Designing a minibinder against a bacterial CMP/dCMP-type deaminase domain-containing protein

The target was a bacterial CMP/dCMP-type deaminase domain-containing protein.

Target sequence: MNDLDYMAEAFKEAEAAQKRGECPVGAVLVQDNKIIARAGNREKELCDPTAHAEILAIREAGKILNRHIFPDCTVYTTLWPCPLCDAAMLQAQVPCVVSGARSFKWVPEVRFAKTNLTRLGPIMEKECREIFIQWAKENGREEILAEDA

Starting minibinder: SHADDARAIMRQADGLPALAVNRAQRIVLSVLERIGADSPEDRRAKRELRRSAREFARNARRQGGDALDPEFVRRLEQ

Predicted structure:
């Protein structure tokens, strides 16, 4: 599998999240060119505002690898991480995240002056943006669709 | 386009730790495979991306350490 395939698998998790009535964000965690964990958002299902795709994928990887630090892993996520997920990846010592779509709207400022987290993207942006735009319109959340350019 | 995204990713990764630079190299190879060669536009996009990728490889080589993956150079020469 290549990097576009990893993002495509994260996108499948976003589609599954959408079908569950969740915010359509999906993530996979890759080690040694293998997907070792995958998740989509489950905030409503779990009644947990922190149950974001990235965080759930990291938790699953922890169970699979029997560890809590991931210096050899890359996270692929369909949408640019929010500050919560940035902090989770920093805590987990994940060195790299690859995002499908750029952020739509300014999020509350929680910034780390210097970080070891590399942010790459977009890749597969059209698909990853469109699923989120569709969800925002269906849920009356169009205000978050601010253009970045 | 995928090619524009790949160029942006190379700019994002330039000078960063080896794992990030290597990830960018793998993403570029993935995009090159995706573009194909069926049309003059695709062939042009592929040539342009290869040119940018060779420059990126030279920068990674100058950075040193494990920043340049030898497989990246080998695949670009094909």
């Amino acid at each position: 599998m290549n990097d576009l395939d990893y993002m495509a698998e994260a996108f499948k998790e976003a589609e599954a999240a959408q079908k569950r009535g969740e915010c359509p964000v999906g993530a996979v965690l890759v080690q040694d060119n293998k997907i070792i964990a995958r998740a989509g958002n489950r905030e409503k299902e779990l009644c947990d505002p922190t149950a974001h795709a990235e965080i759930l994928a990291i938790r699953e990887a922890g169970k699979i690898l029997n560890r809590h630090i991931f210096p050899d892993c890359t996270v692929y996520t369909t949408l640019w991480p929010c500050p919560l997920c940035d902090a989770a990846m920093l805590q987990a010592q994940v060195p790299c995240v690859v995002s499908g779509a750029r952020s739509f709207k300014w999020v509350p400022e929680v910034r780390f002056a210097k970080t070891n987290l590399t942010r790459l993207g977009p890749i597969m942006e059209k698909e990853c943006r469109e699923i989120f735009i569709q969800w925002a319109k269906e849920n009356g959340r169009e205000e978050i669709l601010a253009e970045d350019a | 386009s995928h090619a524009d995204d790949a160029r942006a990713i190379m700019r994002q990764a330039d000078g960063l730790p080896a794992l990030a630079v290597n990830r960018a190299q793998r993403i570029v190879l993935s995009v090159l495979e995706r573009i194909g060669a069926d049309s003059p536009e695709d062939r042009r996009a592929k040539r342009e991306l290869r040119r940018s990728a060779r420059e990126f490889a030279r920068n990674a080589r100058r950075q040193g350490g494990d920043a340049l993956d030898p497989e990246f150079v080998r695949r670009l020469e094909q």

All structures and binding changes described here were predicted by computation, and none was observed in an experiment.

The first design made the substitutions S1G+Q12E. Binder S1 had no steady target contact, while Q12, in helix 1, lay against target L120 and hydrogen-bonded to the backbone of G121. The pair was predicted to weaken binding greatly. G1 remained free, and E12 formed a salt bridge with target R102 in place of the old contacts. The new charge pair may have been poor compensation, although S1G was not tested separately.

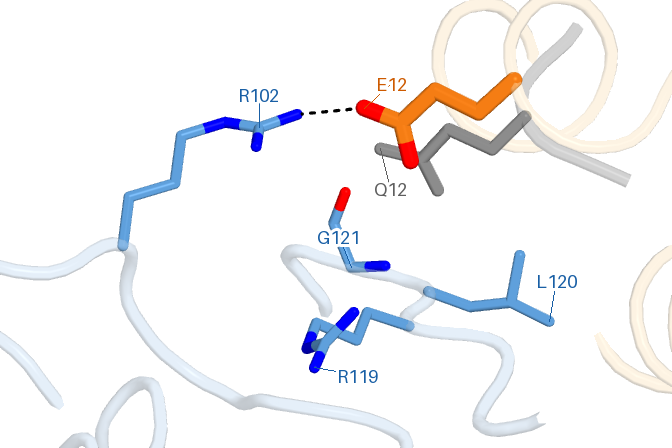
Q12E is shown near target R102, L120 and G121, with the old side chain gray, the new one orange and target residues blue. These views use one predicted model apiece and draw its polar contacts as dashes; the text follows the consensus of the predictions, so the two can differ.

Next came Q12K+L19H+R23I. Besides Q12, this replaced two residues in binder helix 2: L19, which touched target P95, and R23, which formed a salt bridge with target D3, hydrogen-bonded to Y76 and rested on C96 and L120. The design scored far below the starting sequence, with no reliable placement on the target. Isoleucine cannot reproduce arginine's polar interactions, which offered one possible explanation among the three changes.

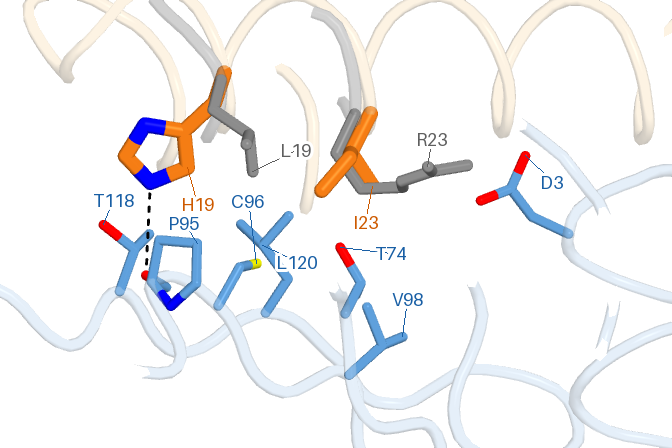
R23I and L19H are shown with target D3, P95, C96 and L120.

In I9V+A24E+I27T, binder I9 had contacted target L120 and G121, A24 had grazed L120, and I27 had leaned on D3 and V98. The predicted effect was strongly negative, and the binding arrangement became uncertain. Shrinking two hydrophobic side chains while placing a charge near a target leucine could have undermined the packing.

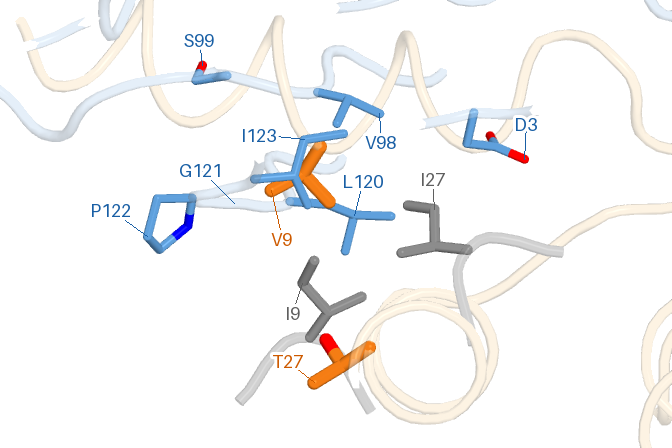
I27T and I9V are overlaid on the earlier pose, near target D3, V98, L120 and G121.

A8I+I9M+S30D changed both contacting helices. Binder A8 had no stable partner, I9 lay on target L120 and G121, and S30 sat against N2, D3 and L4, hydrogen-bonding to D3. This design came out ahead in the prediction and became the current lead. I8 reached target R102 and P122, M9 kept the G121 contact, and D30 touched N2. Elsewhere, binder H2 met target L4, and binder D5 gained contact with I123 and a hydrogen bond to the M124 backbone, while the binder's contacts with N33 and V98 disappeared. Fuller coverage of the target loop around P122 was a plausible benefit, but no single substitution could be credited.

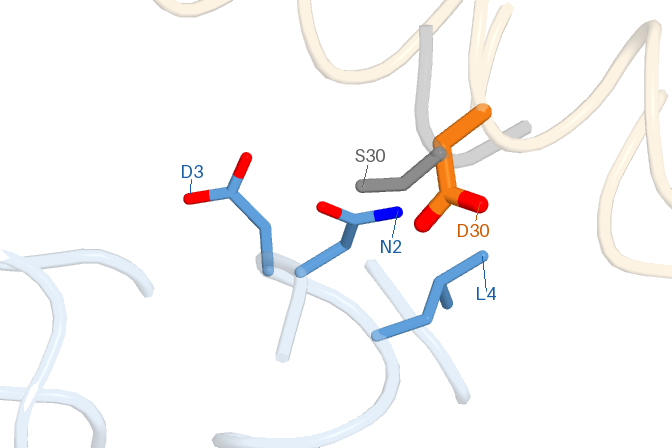
S30D is shown beside target N2, D3 and L4.

That lead was then given I8R+M9L+Q63R. Binder I8 had been resting on target R102 and P122 and M9 on G121, while Q63, in helix 3, had no lasting contact. These substitutions were expected to hurt binding badly, and no dependable pose emerged. An arginine at position 8 might have been repelled by target R102, though the other changes could also have contributed.

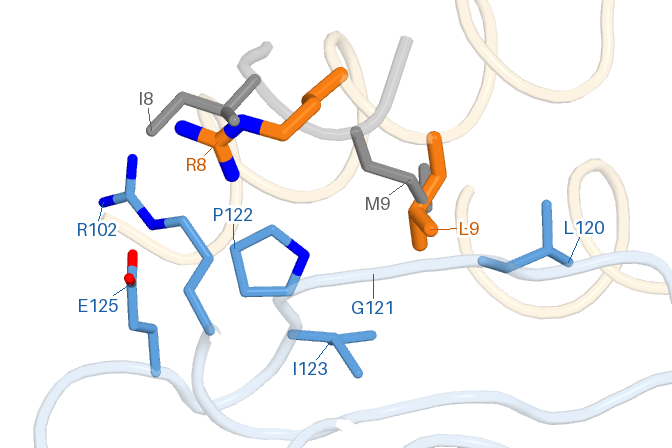
M9L and I8R are shown with target R102, G121 and P122.

R23H was tried alone. In the current lead, binder R23 paired with the charge of target D3, hydrogen-bonded to T74 and Y76, and lay against T74 and L120. The design scored far below the lead and could not be placed with confidence. Histidine is shorter than arginine and mostly neutral, so it probably could not span the same partners or maintain the salt bridge.

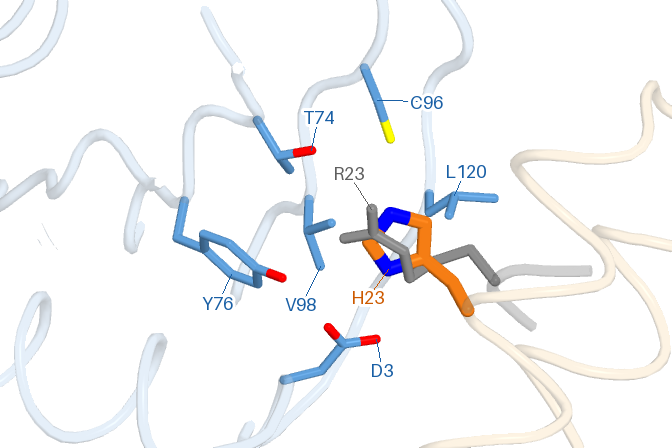
R23H is shown among target D3, T74, Y76 and L120.

The following design was A13N+L19R+A20I. Binder A13 only brushed target L120, L19 made glancing contact with P95, C96 and T118, and A20 sat against T118. Binding was predicted to weaken sharply. Without a trustworthy pose the cause stayed unclear, although crowding at position 20 and a charge at position 19 were both candidates.

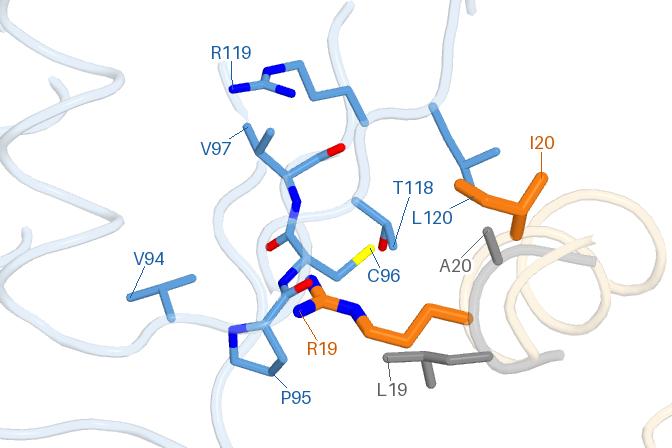
A20I and L19R are overlaid on the earlier pose, near target P95, C96 and T118.

P17R+R34H replaced binder P17, a loop residue with no regular target contact, and R34, which lay on target L4 and formed a salt bridge with target D5. It came out far behind in the prediction. The binder adopted a different pose, in which R17 found no steady partner and H34 retained L4 but lacked the salt bridge. Losing that charge pair may have mattered, as may removing a proline that constrained the loop.

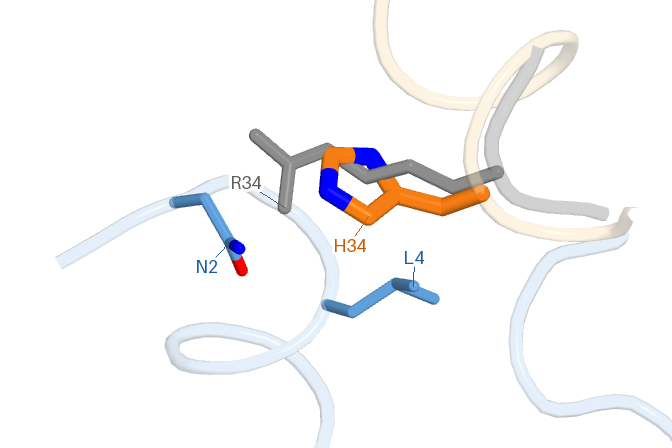
R34H is shown near target N2 and L4, with the old binder overlaid on the new pose.

A20D+R26Q+I27M altered helix 2, where binder A20 touched target T118, R26 formed a salt bridge with D3, and I27 contacted D3 and I123. The predicted effect was large and negative, with the pose left unresolved. The substitutions removed a positive charge near acidic D3 and introduced a negative one against T118, either of which could have been costly.

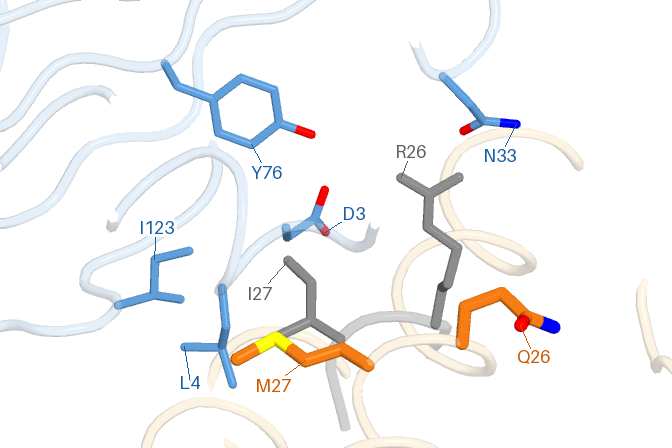
I27M and R26Q are shown with target D3, L4 and I123.

L19W replaced the binder leucine that only skimmed target P95, C96 and T118. It was predicted to strengthen binding, and the design became the current lead. W19 settled against C96 and T118. In addition, binder L16 contacted T118, D30 hydrogen-bonded to N2, and V31 met L4. The broad indole ring probably covered a surface that leucine had scarcely reached, and because this substitution came alone, the predicted gain could be assigned to it.

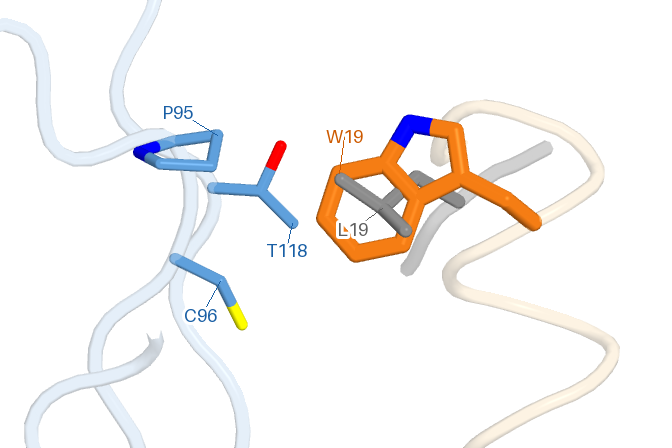
L19W is shown against target P95, C96 and T118.

M9R changed the binder methionine lying on target G121. The design scored well below the current lead, by a large margin, and had no credible pose. Glycine leaves the target backbone exposed to close approach, and burying a charged group against it without an acidic partner would probably be unfavorable.

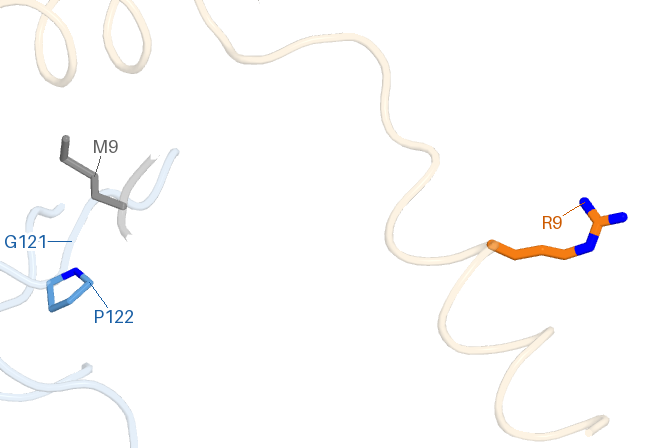
M9R is overlaid on the earlier pose, beside target G121 and P122.

In D30Y, the original binder aspartate hydrogen-bonded to target N2 and touched L4. The substitution was expected to hurt binding severely. Y30 contacted L4 and I123 and hydrogen-bonded to the M124 backbone, but the pose shifted. Binder V31 and R34 both left L4, and R34 lost its salt bridge with target D5. The bulky ring appeared to win its own contacts at the expense of its neighbors.

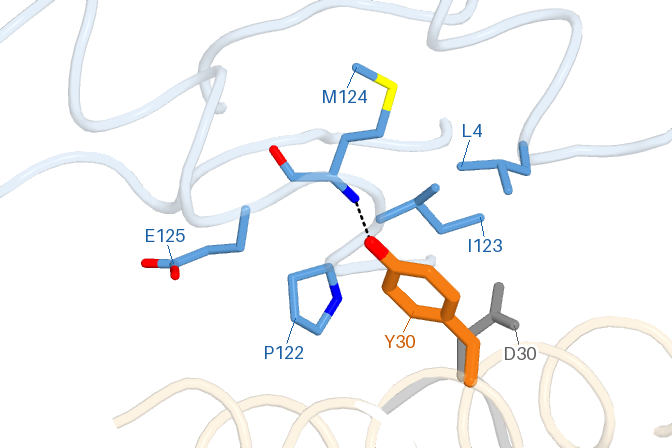
D30Y is shown near target L4, I123 and M124, with the old binder overlaid on the new pose.

L16E replaced a binder loop leucine that rested on target T118. The predicted effect was negative. E16 had no persistent contact, although binder A20 now touched T118. Farther away, binder R23 lost its packing against T74 and V31 left L4, while D30 exchanged its N2 hydrogen bond for one to the D3 backbone, close to that residue's like charge. Glutamate probably preferred solvent to the surface that leucine had covered.

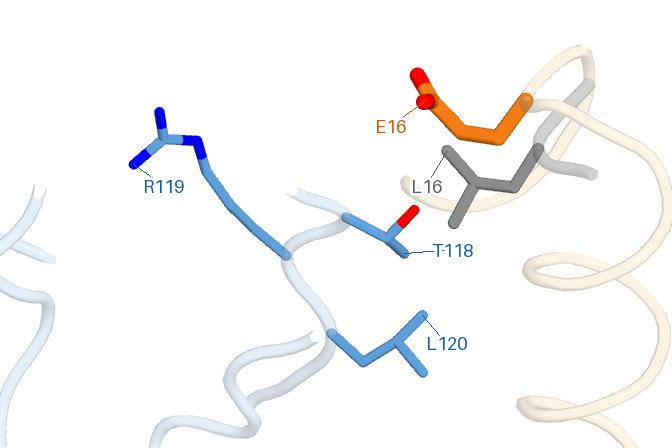
L16E is shown near target T118, R119 and L120.

P17F+W19Y+D30E followed. Binder P17 just brushed target T118, W19 covered C96 and T118, and D30 engaged N2 and L4. The design fell far behind in the prediction, with no convincing placement. Two of the substitutions were chemically conservative, but a smaller ring and a longer acid might each have spoiled the fit, and the loop proline was lost at the same time.

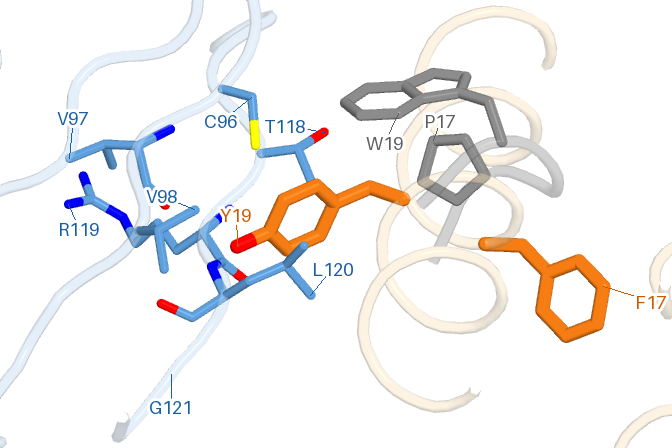
W19Y and P17F are overlaid on the earlier pose, near target C96, T118 and L120.

A24I+R62E changed binder A24 in helix 2 and R62 in helix 3, neither of which had a steady target contact. It scored above the current lead and took its place. I24 reached target L120, while E62 still made no contact. Binder M9 also gained I123, whereas L16 lost T118 and I27 lost I123. Hydrophobic packing between I24 and L120 was the most direct explanation, though an indirect effect of R62E could not be excluded.

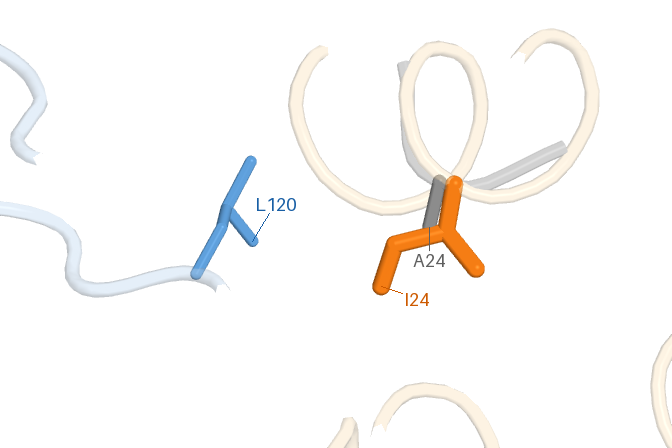
A24I is shown beside target L120.

The next design was D5M+P17N+I24Y. Binder D5 lay against target P122 and I123 and hydrogen-bonded to the backbone of M124 and E125, despite the nearby negative charge of E125. P17 grazed T118, and I24 rested on L120. The combination was predicted to weaken binding drastically, and the pose was uncertain. Methionine would have relieved the charge repulsion but forfeited the side-chain hydrogen bonds, and tyrosine may have been too large at position 24.

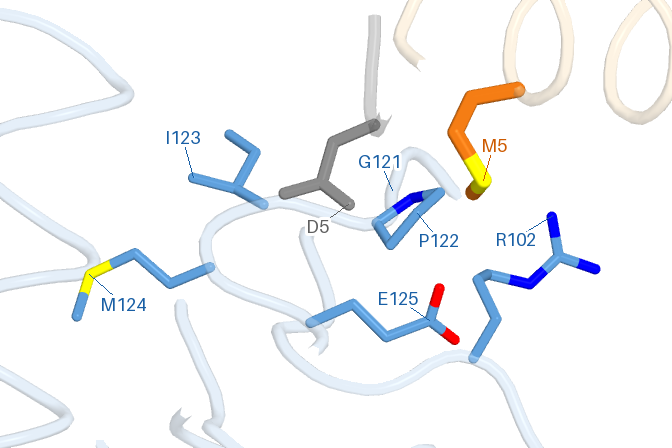
D5M is overlaid on the earlier pose, near target P122, I123, M124 and E125.

M9I+I24A restored two starting residues. Binder M9 had been contacting target G121 and I123, and I24 had been contacting L120. The predicted effect was strongly negative. I9 kept only G121, and A24 no longer held L120. Binder R23 lost packing against D3 and T74, and D30 lost its N2 hydrogen bond, although H2, Q12 and R26 gained contacts with target M124, G121 and D3, respectively. The result suggested that the longer hydrophobic side chains were useful, without separating their contributions.

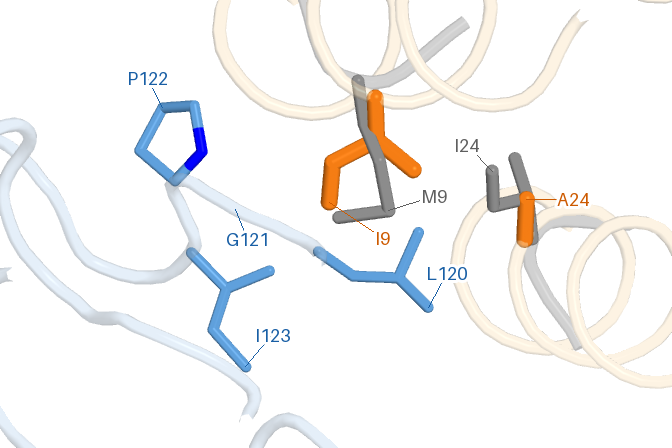
M9I and I24A are shown with target L120, G121 and I123.

R23H+R34M replaced two binder arginines. R23 engaged target D3, T74, Y76 and L120, while R34 hydrogen-bonded to N2, touched L4 and formed a salt bridge with target D5. This design came out behind in the prediction. H23 hydrogen-bonded to D3 and touched D3 and L120 but did not reach T74 or Y76, and M34 retained only L4. Binder H2 and D30 also left L4, and D30 lost its N2 hydrogen bond and sat near the like charge of D3. Losing both salt bridges was a likely cost. Histidine at position 23 allowed a defined pose this time, a difference from the earlier design that the contacts did not explain.

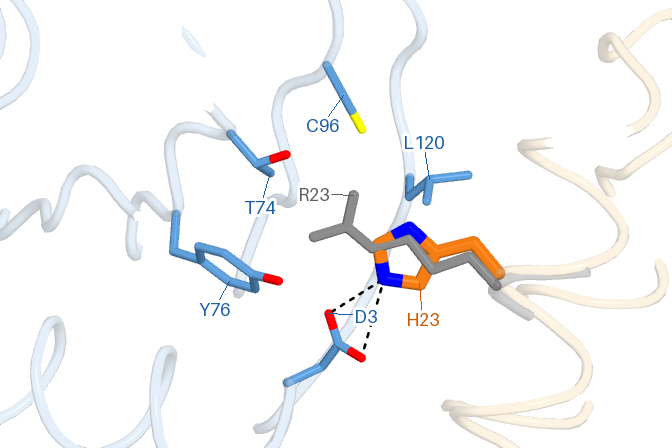
R23H is shown with target D3, T74, Y76 and L120.

The best design overall carried A8I+I9M+L19W+A24I+S30D+R62E. It scored far above the starting design, and its interface was predicted with confidence.

Final minibinder: SHADDARIMMRQADGLPAWAVNRIQRIVLDVLERIGADSPEDRRAKRELRRSAREFARNAREQGGDALDPEFVRRLEQ

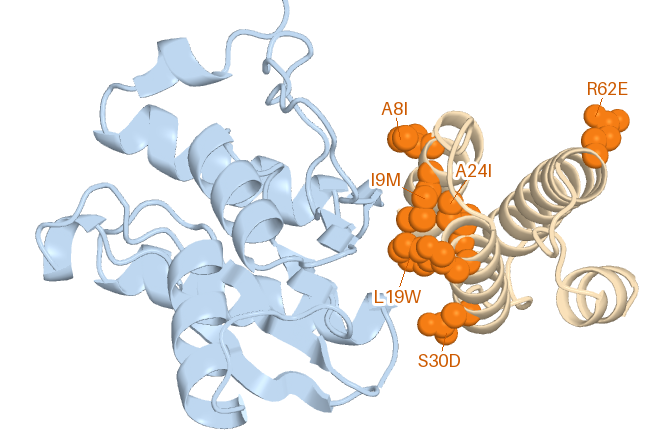
The final complex is shown with the target pale blue, the binder pale orange and the side chains that differ from the start as orange spheres.

The predictions favored hydrophobic coverage of the target's strand and loop from T118 to I123, together with nearby C96. On the binder, that meant I8 on P122, M9 on G121 and I123, a broad tryptophan at position 19 on C96 and T118, and I24 on L120. Of these, only tryptophan's predicted benefit was isolated.

They also favored polar side chains with the right reach. Binder R23 linked target D3, T74 and Y76, and binder R34 paired with target D5. Binder D5 bonded to the backbone of M124 and E125, and the compact D30 bonded to N2. Binder H2, I27 and V31 added packing around target D3 and L4.

The clearest things to avoid, judging from single substitutions, were arginine at binder position 9, glutamate at 16, histidine at 23 and tyrosine at 30. Designs that replaced R34 or the loop residue P17 also scored lower, though always with other changes present. Throughout, the predictions favored filling unused hydrophobic surface while keeping the existing salt bridges to the target's N-terminal helix.